Target, a DUF6966 domain-containing protein from Enterobacterales: MKTKIQKLLFSIQLLLLENEQQEWAKRFELFSKQLDVDYKKTLLEIKGIFAGAGSFNDLVLHKKGEMLKSENNELNMLQDKLYDVLKEEILKIKIQ

Starting design, a 63-residue minibinder: MERISVEEAARRLLELARRQPRYAGNYRHLLSLVRRTDDPADARFYLEKALRSVRRHAEFDAL

Structure prediction before any mutation:
Amino acid sequence: MKTKIQKLLFSIQLLLLENEQQEWAKRFELFSKQLDVDYKKTLLEIKGIFAGAGSFNDLVLHKKGEMLKSENNELNMLQDKLYDVLKEEILKIKIQ
Amino acid sequence: MERISVEEAARRLLELARRQPRYAGNYRHLLSLVRRTDDPADARFYLEKALRSVRRHAEFDAL
Repeated sequence: MKTKIQKLLFSIQLLLLENEQQEWAKRFELFSKQLDVDYKKTLLEIKGIFAGAGSFNDLVLHKKGEMLKSENNELNMLQDKLYDVLKEEILKIKIQ
Repeated sequence: MERISVEEAARRLLELARRQPRYAGNYRHLLSLVRRTDDPADARFYLEKALRSVRRHAEFDAL
């Protein structure tokens, strides 16, 4: 499961870099490395980016003031996948 | 998504911020994007993104 999550974080990082979101991309690179150090703590930290103003969950990609189409559709899909994996993993860890 | 005006999308986002004050910042951010566009299709996208977040926020708070 950890490697599957890290591959998903990498896909998100690449999309973010391609769309000028360097600060978010650095966050996702760090999350991926931290999963090797403290798996449970890192899952909870990634969960935390889904809330608050300017959070990952409300990120919309624009270029020159225009909302991008395919890039935002891909971002939505990756957000959904990350949400589902995080929910499932956090529940498993709490039950164990 | 139903066809809504830019103004109706803004109104619904304000309502979401009142209903879920813990996440009002998320909805106000999307509201700021709605207020910058004249295109109803963009406004629908921003509202739909907010609506997807409502469920996720509730489920994550339960973890």

The site combines loops and helices. The binder's second helix lies along the target's loop residues from Gly52 to His62. Its third helix runs from target Val60 and Met67, across a polar patch around target Asn57, Asn76 and Asp80, to target Phe50, Tyr83 and Lys87. All structures and binding effects described here are computed, not measured.

## Mutant 1

The first edit is glutamate 59 to tryptophan, and predicted affinity is maintained. Binder Glu59 hydrogen-bonds to target Tyr83 and forms a salt bridge with target Lys87. Tryptophan gives up both bonds but lies against these residues and target Lys47, so added surface contact may compensate. The starting design remains the running best.

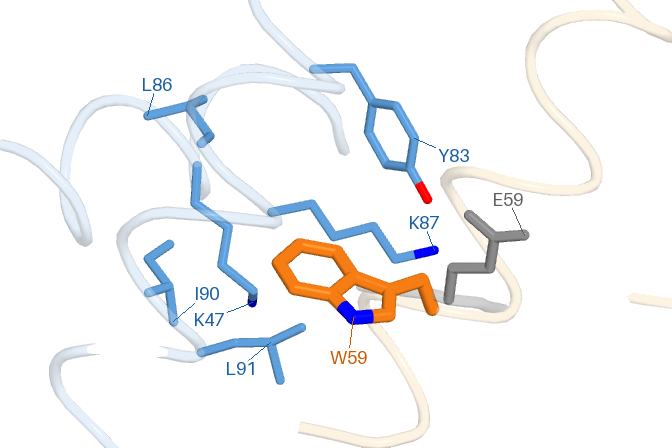
Glutamate 59 to tryptophan near target Lys47, Tyr83 and Lys87, with the old side chain gray, the new one orange and target residues blue. Dashes in these pictures mark polar contacts in a single prediction; the description keeps to bonds found in a majority of the models.

## Mutant 2

After tyrosine 46 to glutamine, the binder is expected to lose affinity relative to the running best. Binder Tyr46 rests on target Val60 and Met67 and hydrogen-bonds to target His62. Glutamine probably covers this largely nonpolar patch less well, although the mutant cannot be placed reliably on the target.

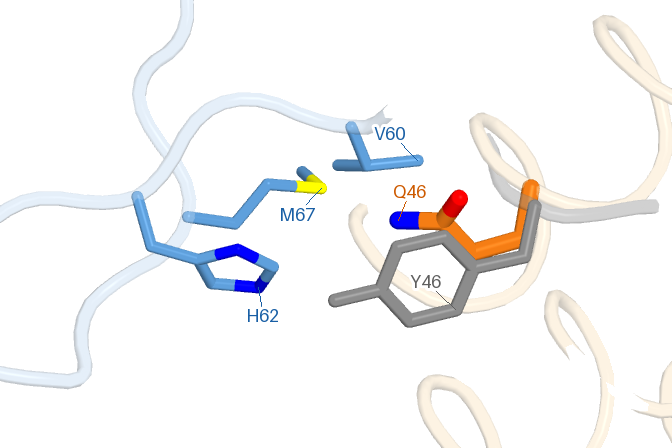
Tyrosine 46 to glutamine near target Val60, His62 and Met67.

## Mutant 3

Changing asparagine 26 to valine and glutamate 59 to lysine is predicted to leave a far weaker binder. Binder Asn26 hydrogen-bonds to target Ser55, Asp58 and the Gly52 backbone, which valine's side chain cannot do. Lysine puts a positive charge where glutamate paired with target Lys87. Either edit could be responsible, and the mutant's binding geometry is uncertain.

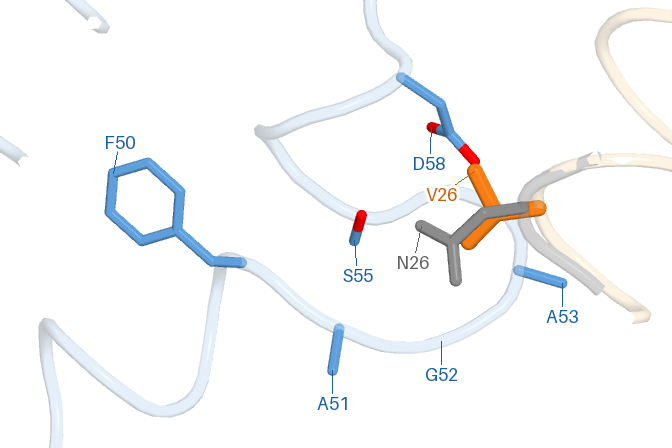
Asparagine 26 to valine, overlaid on the earlier design's pose, near target Gly52, Ser55 and Asp58.

## Mutant 4

With glycine 25 to methionine and histidine 29 to alanine, affinity is estimated to be close to that of the running best. Methionine settles against target Ala53, while alanine loses most of histidine's contact with target Asp58. The effects may cancel, or both may be small. Neither edit is kept.

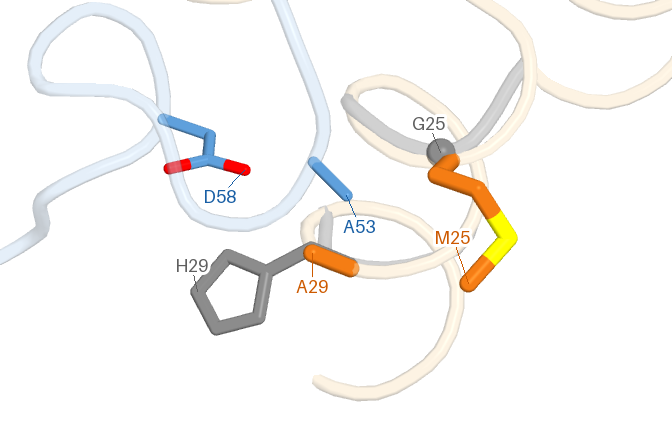
Glycine 25 to methionine and histidine 29 to alanine near target Ala53 and Asp58.

## Mutant 5

Serine 53 to valine with histidine 57 to asparagine is predicted to enhance affinity over the running best. Valine exchanges serine's hydrogen bond to target Asn57 for packing against target Asn57 and Asp58. The binder's new Asn57 hydrogen-bonds to the target's Asn57, as histidine did. A closer fit here may outweigh contacts lost with target Ala51, Gly52 and Ser55. Both edits are carried forward.

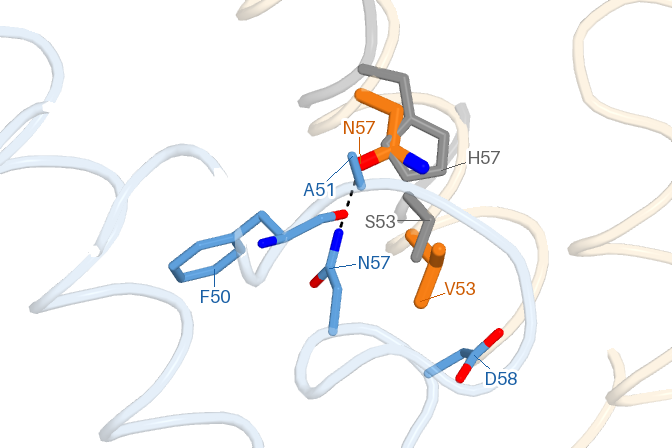
Serine 53 to valine and histidine 57 to asparagine near target Phe50, Asn57 and Asp58.

## Mutant 6

The edits are asparagine 26 to arginine and phenylalanine 45 to tyrosine, and predicted affinity worsens sharply. Arginine loses the hydrogen bonds to target Gly52 and Asp58 and only grazes the loop. Tyrosine stays against target Met67, trading contact with target Asn72 for Val60 and a hydrogen bond to Asn76. The lost loop bonds are a plausible cause, but neither edit is tested alone.

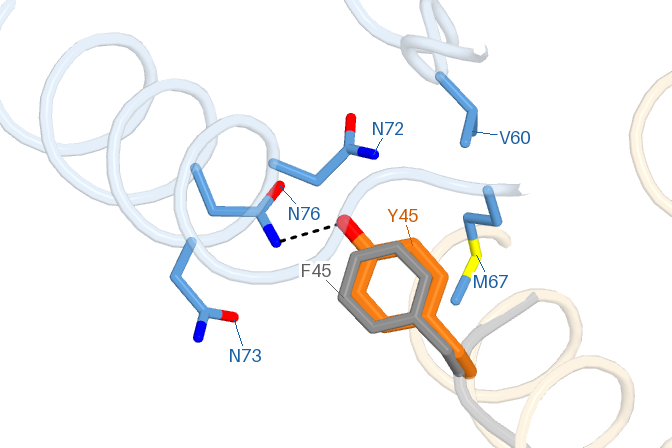
Phenylalanine 45 to tyrosine near target Val60, Met67, Asn72 and Asn76.

## Mutant 7

After lysine 49 to alanine and asparagine 57 to histidine, the binder is expected to show a large loss in affinity. Binder Lys49 stretches across target Asp58 and Val60 and hydrogen-bonds to target Asn76, Gln79 and the Leu59 backbone. Alanine lacks both the reach and the amino group. However, the mutant has no dependable modelled complex, and restoring histidine may also contribute.

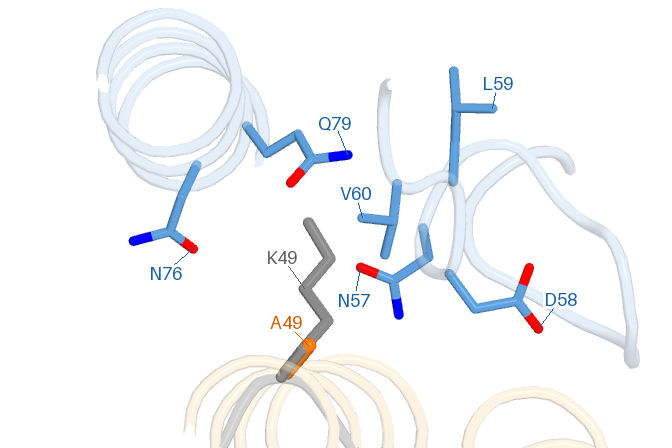
Lysine 49 to alanine near target Leu59, Val60, Asn76 and Gln79.

## Mutant 8

Changing glutamate 59 to arginine is predicted to leave a much weaker binder. Arginine finds a salt bridge with target Asp84 and still touches target Tyr83 and Lys87, but loses glutamate's bonds to them. Since tryptophan loses those bonds without penalty, repulsion from target Lys87 is a likelier explanation.

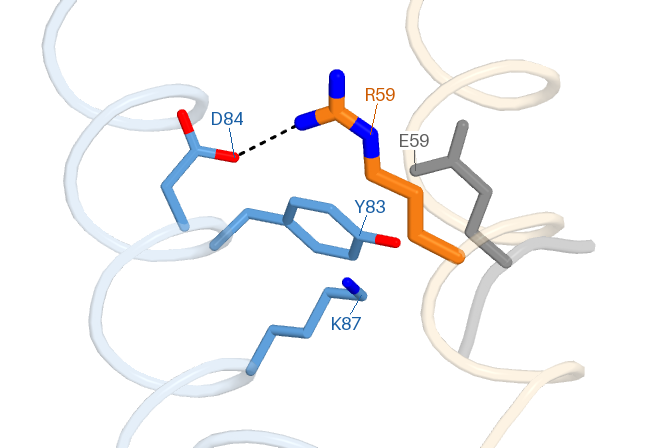
Glutamate 59 to arginine near target Tyr83, Asp84 and Lys87.

## Mutant 9

With valine 54 to serine and glutamate 59 to glycine, affinity is estimated to be higher than that of the running best. Binder position 54 has no lasting target contact before or after, and glycine nearly withdraws from target Tyr83 and Lys87. These contacts do not explain the gain. It may be indirect, as binder Asn26 regains its hydrogen bond to target Ser55 and binder Arg56 adds one to the target's Asn57 backbone. Both edits are carried forward.

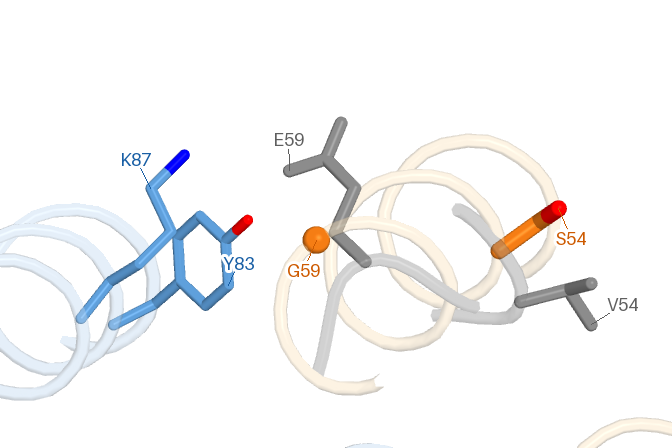
Valine 54 to serine and glutamate 59 to glycine, with target Tyr83 and Lys87.

## Mutant 10

Asparagine 26 to glutamate with lysine 49 to serine is predicted to preserve affinity. Glutamate keeps the hydrogen bond to the target's Gly52 backbone and lies against target Gly52 and Asp58. Serine loses lysine's hydrogen bonds, but binder Arg56 now bonds to the target's Asn76 backbone and touches target Gln79, perhaps compensating. Binder Lys49 thus appears replaceable in this setting. The running best is unchanged.

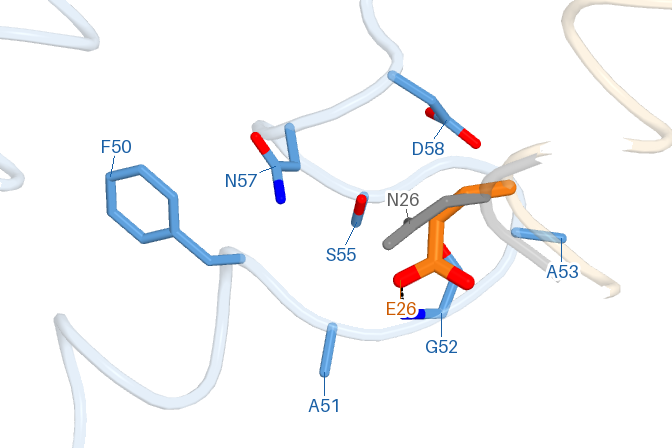
Asparagine 26 to glutamate near target Gly52, Ser55 and Asp58.

## Mutant 11

The edits are tyrosine 46 to tryptophan and glycine 59 to isoleucine, and predicted affinity falls steeply. Tryptophan still covers target Val60 and Met67 but loses the hydrogen bond to target His62. Isoleucine leans on target Lys87. The missing bond or the added bulk at either position could be responsible.

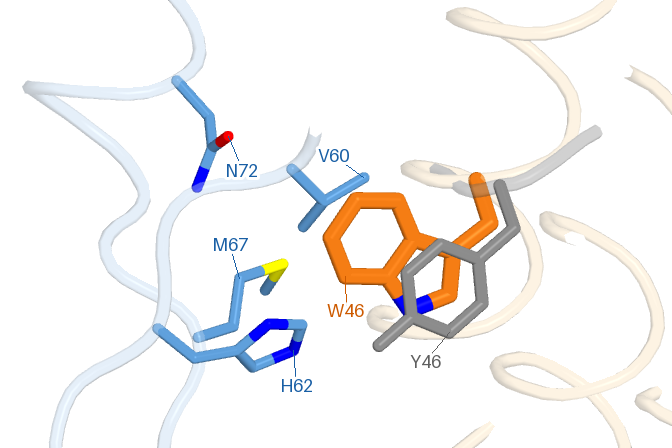
Tyrosine 46 to tryptophan near target Val60, His62 and Met67.

## Mutant 12

After aspartate 42 to valine and valine 53 to serine, the binder is expected to lose affinity. Binder Val42 retains little of aspartate's contact with target Met67. Binder Ser53 replaces packing against target Asn57 with hydrogen bonds to its side chain and backbone. Such bonds may gain little, because both partners must first shed water.

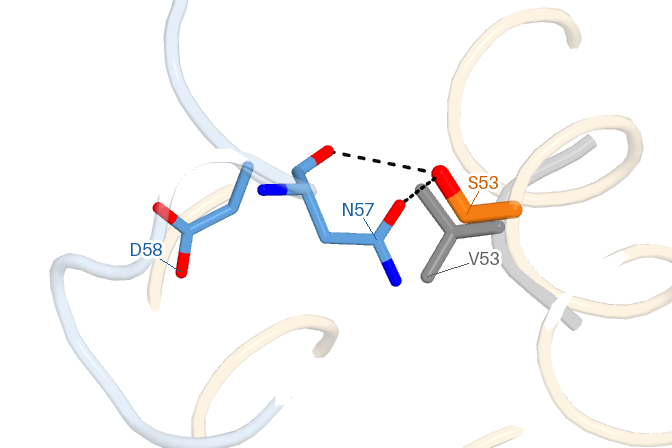
Valine 53 to serine near target Asn57 and Asp58.

## Mutant 13

Changing aspartate 42 to asparagine and glycine 59 to tyrosine is predicted to leave a weaker binder. Asparagine only brushes target Met67. Tyrosine rests against target Tyr83 and Lys87, while binder Phe60 and Leu63 lose contact with target Leu86 and Ile90, respectively. The ring may displace the binder's end, though either edit could matter.

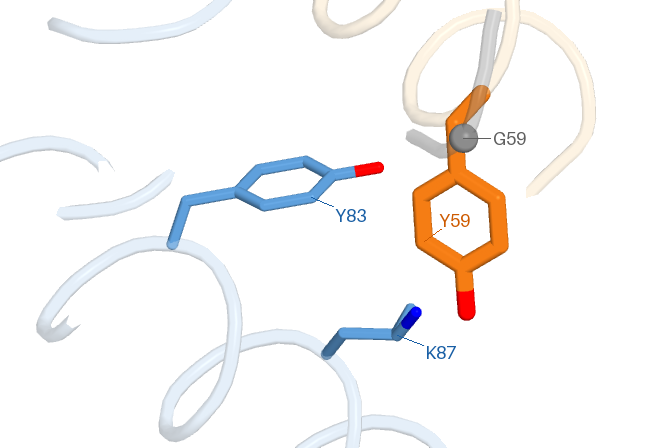
Glycine 59 to tyrosine near target Tyr83 and Lys87.

## Mutant 14

With alanine 41 to glutamate and valine 53 to serine, affinity is estimated to be lower than that of the running best. Neither side chain at binder position 41 engages the target steadily. Serine again trades packing on target Asn57 for hydrogen bonding, here to its backbone. Two losses sharing this edit suggest a preference for valine, although neither isolates it.

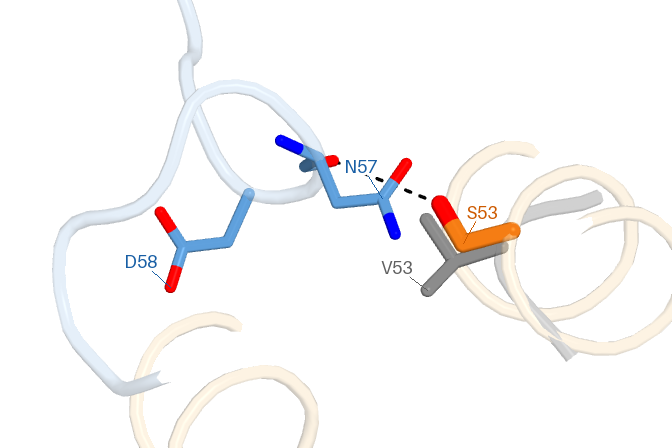
Valine 53 to serine beside target Asn57 and Asp58.

## Mutant 15

Alanine 50 to glycine is predicted to enhance affinity over the running best. Neither residue makes sustained target contact, so the cause is unclear. Removing the methyl group may let the helix settle differently: binder Arg56 gains contact with target Gln79 and releases the target's Asn57 backbone. The edit is carried forward.

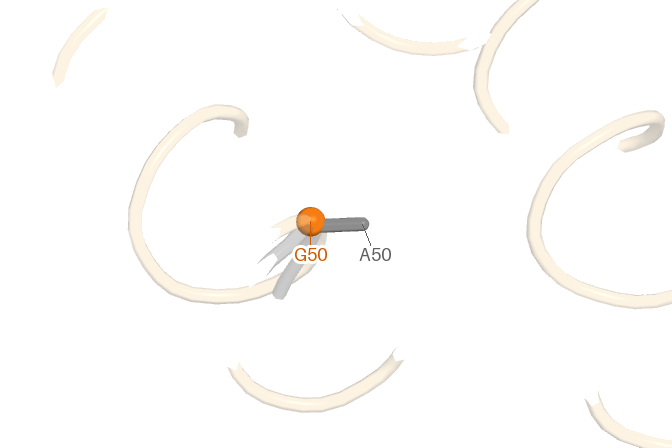
Alanine 50 to glycine, with no target residue close enough to draw.

## Mutant 16

The edits are histidine 29 to tyrosine and leucine 63 to threonine, and predicted affinity worsens greatly. Tyrosine keeps histidine's contact with target Asp58. Threonine retains contacts with target Lys87 and Lys94 but shifts from target Ile90 to Leu91, and binder Arg56 leaves target Gln79. The smaller, more polar threonine may suit this hydrophobic patch poorly, though tyrosine could share responsibility.

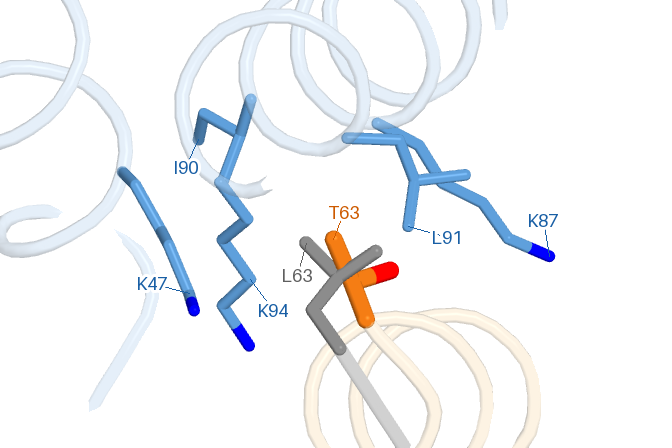
Leucine 63 to threonine near target Lys87, Ile90, Leu91 and Lys94.

## Mutant 17

After tyrosine 46 to glutamine, now made in the current running best, the binder is again expected to lose affinity. Glutamine scarcely reaches target Val60 and Met67 and makes no bond to target His62. This supports the inference that the patch favors both tyrosine's ring and its hydroxyl.

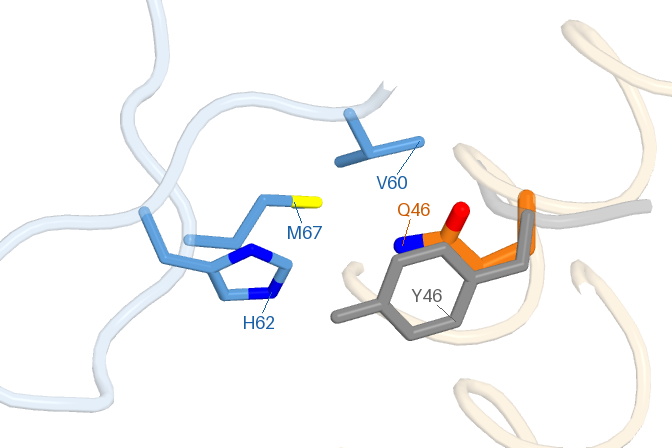
Tyrosine 46 to glutamine beside target Val60, His62 and Met67.

## What the target favors

The overall best design is mutant 15: MERISVEEAARRLLELARRQPRYAGNYRHLLSLVRRTDDPADARFYLEKGLRVSRRNAGFDAL

It carries serine 53 to valine, histidine 57 to asparagine, valine 54 to serine, glutamate 59 to glycine and alanine 50 to glycine. Its interface is modelled with confidence, and its predicted binding is far better than the starting design's.

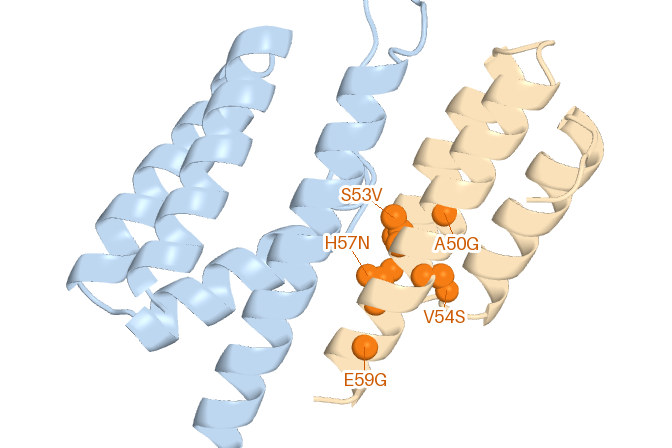
The final complex, with the target pale blue, the binder pale orange and side chains that differ from the start as orange spheres.

The predictions favor a polar center flanked by hydrophobic contacts. On one side, binder Phe45 and Tyr46 cover target Met67, with the tyrosine also reaching target Val60 and bonding to His62. On the other, binder Phe60 meets target Phe50, Tyr83 and Leu86, and binder Leu63 meets target Ile90. Between them, binder Arg52 and Arg56 pair with target Asp80, although these arginines and Phe60 are never varied. Binder Val53 and Asn57 together suit the target's Asn57. Binder position 26 appears to need a side chain that hydrogen-bonds to the target's Gly52 backbone, while binder Lys49 is well connected but replaceable in at least one combination.

Small residues are favored at binder position 50 and, as a pair, at 54 and 59. The predictions argue most directly against glutamine at binder position 46 and arginine at 59. Paired edits also counsel caution with valine or arginine at 26, serine at 53, threonine at 63 and replacement of binder Asp42.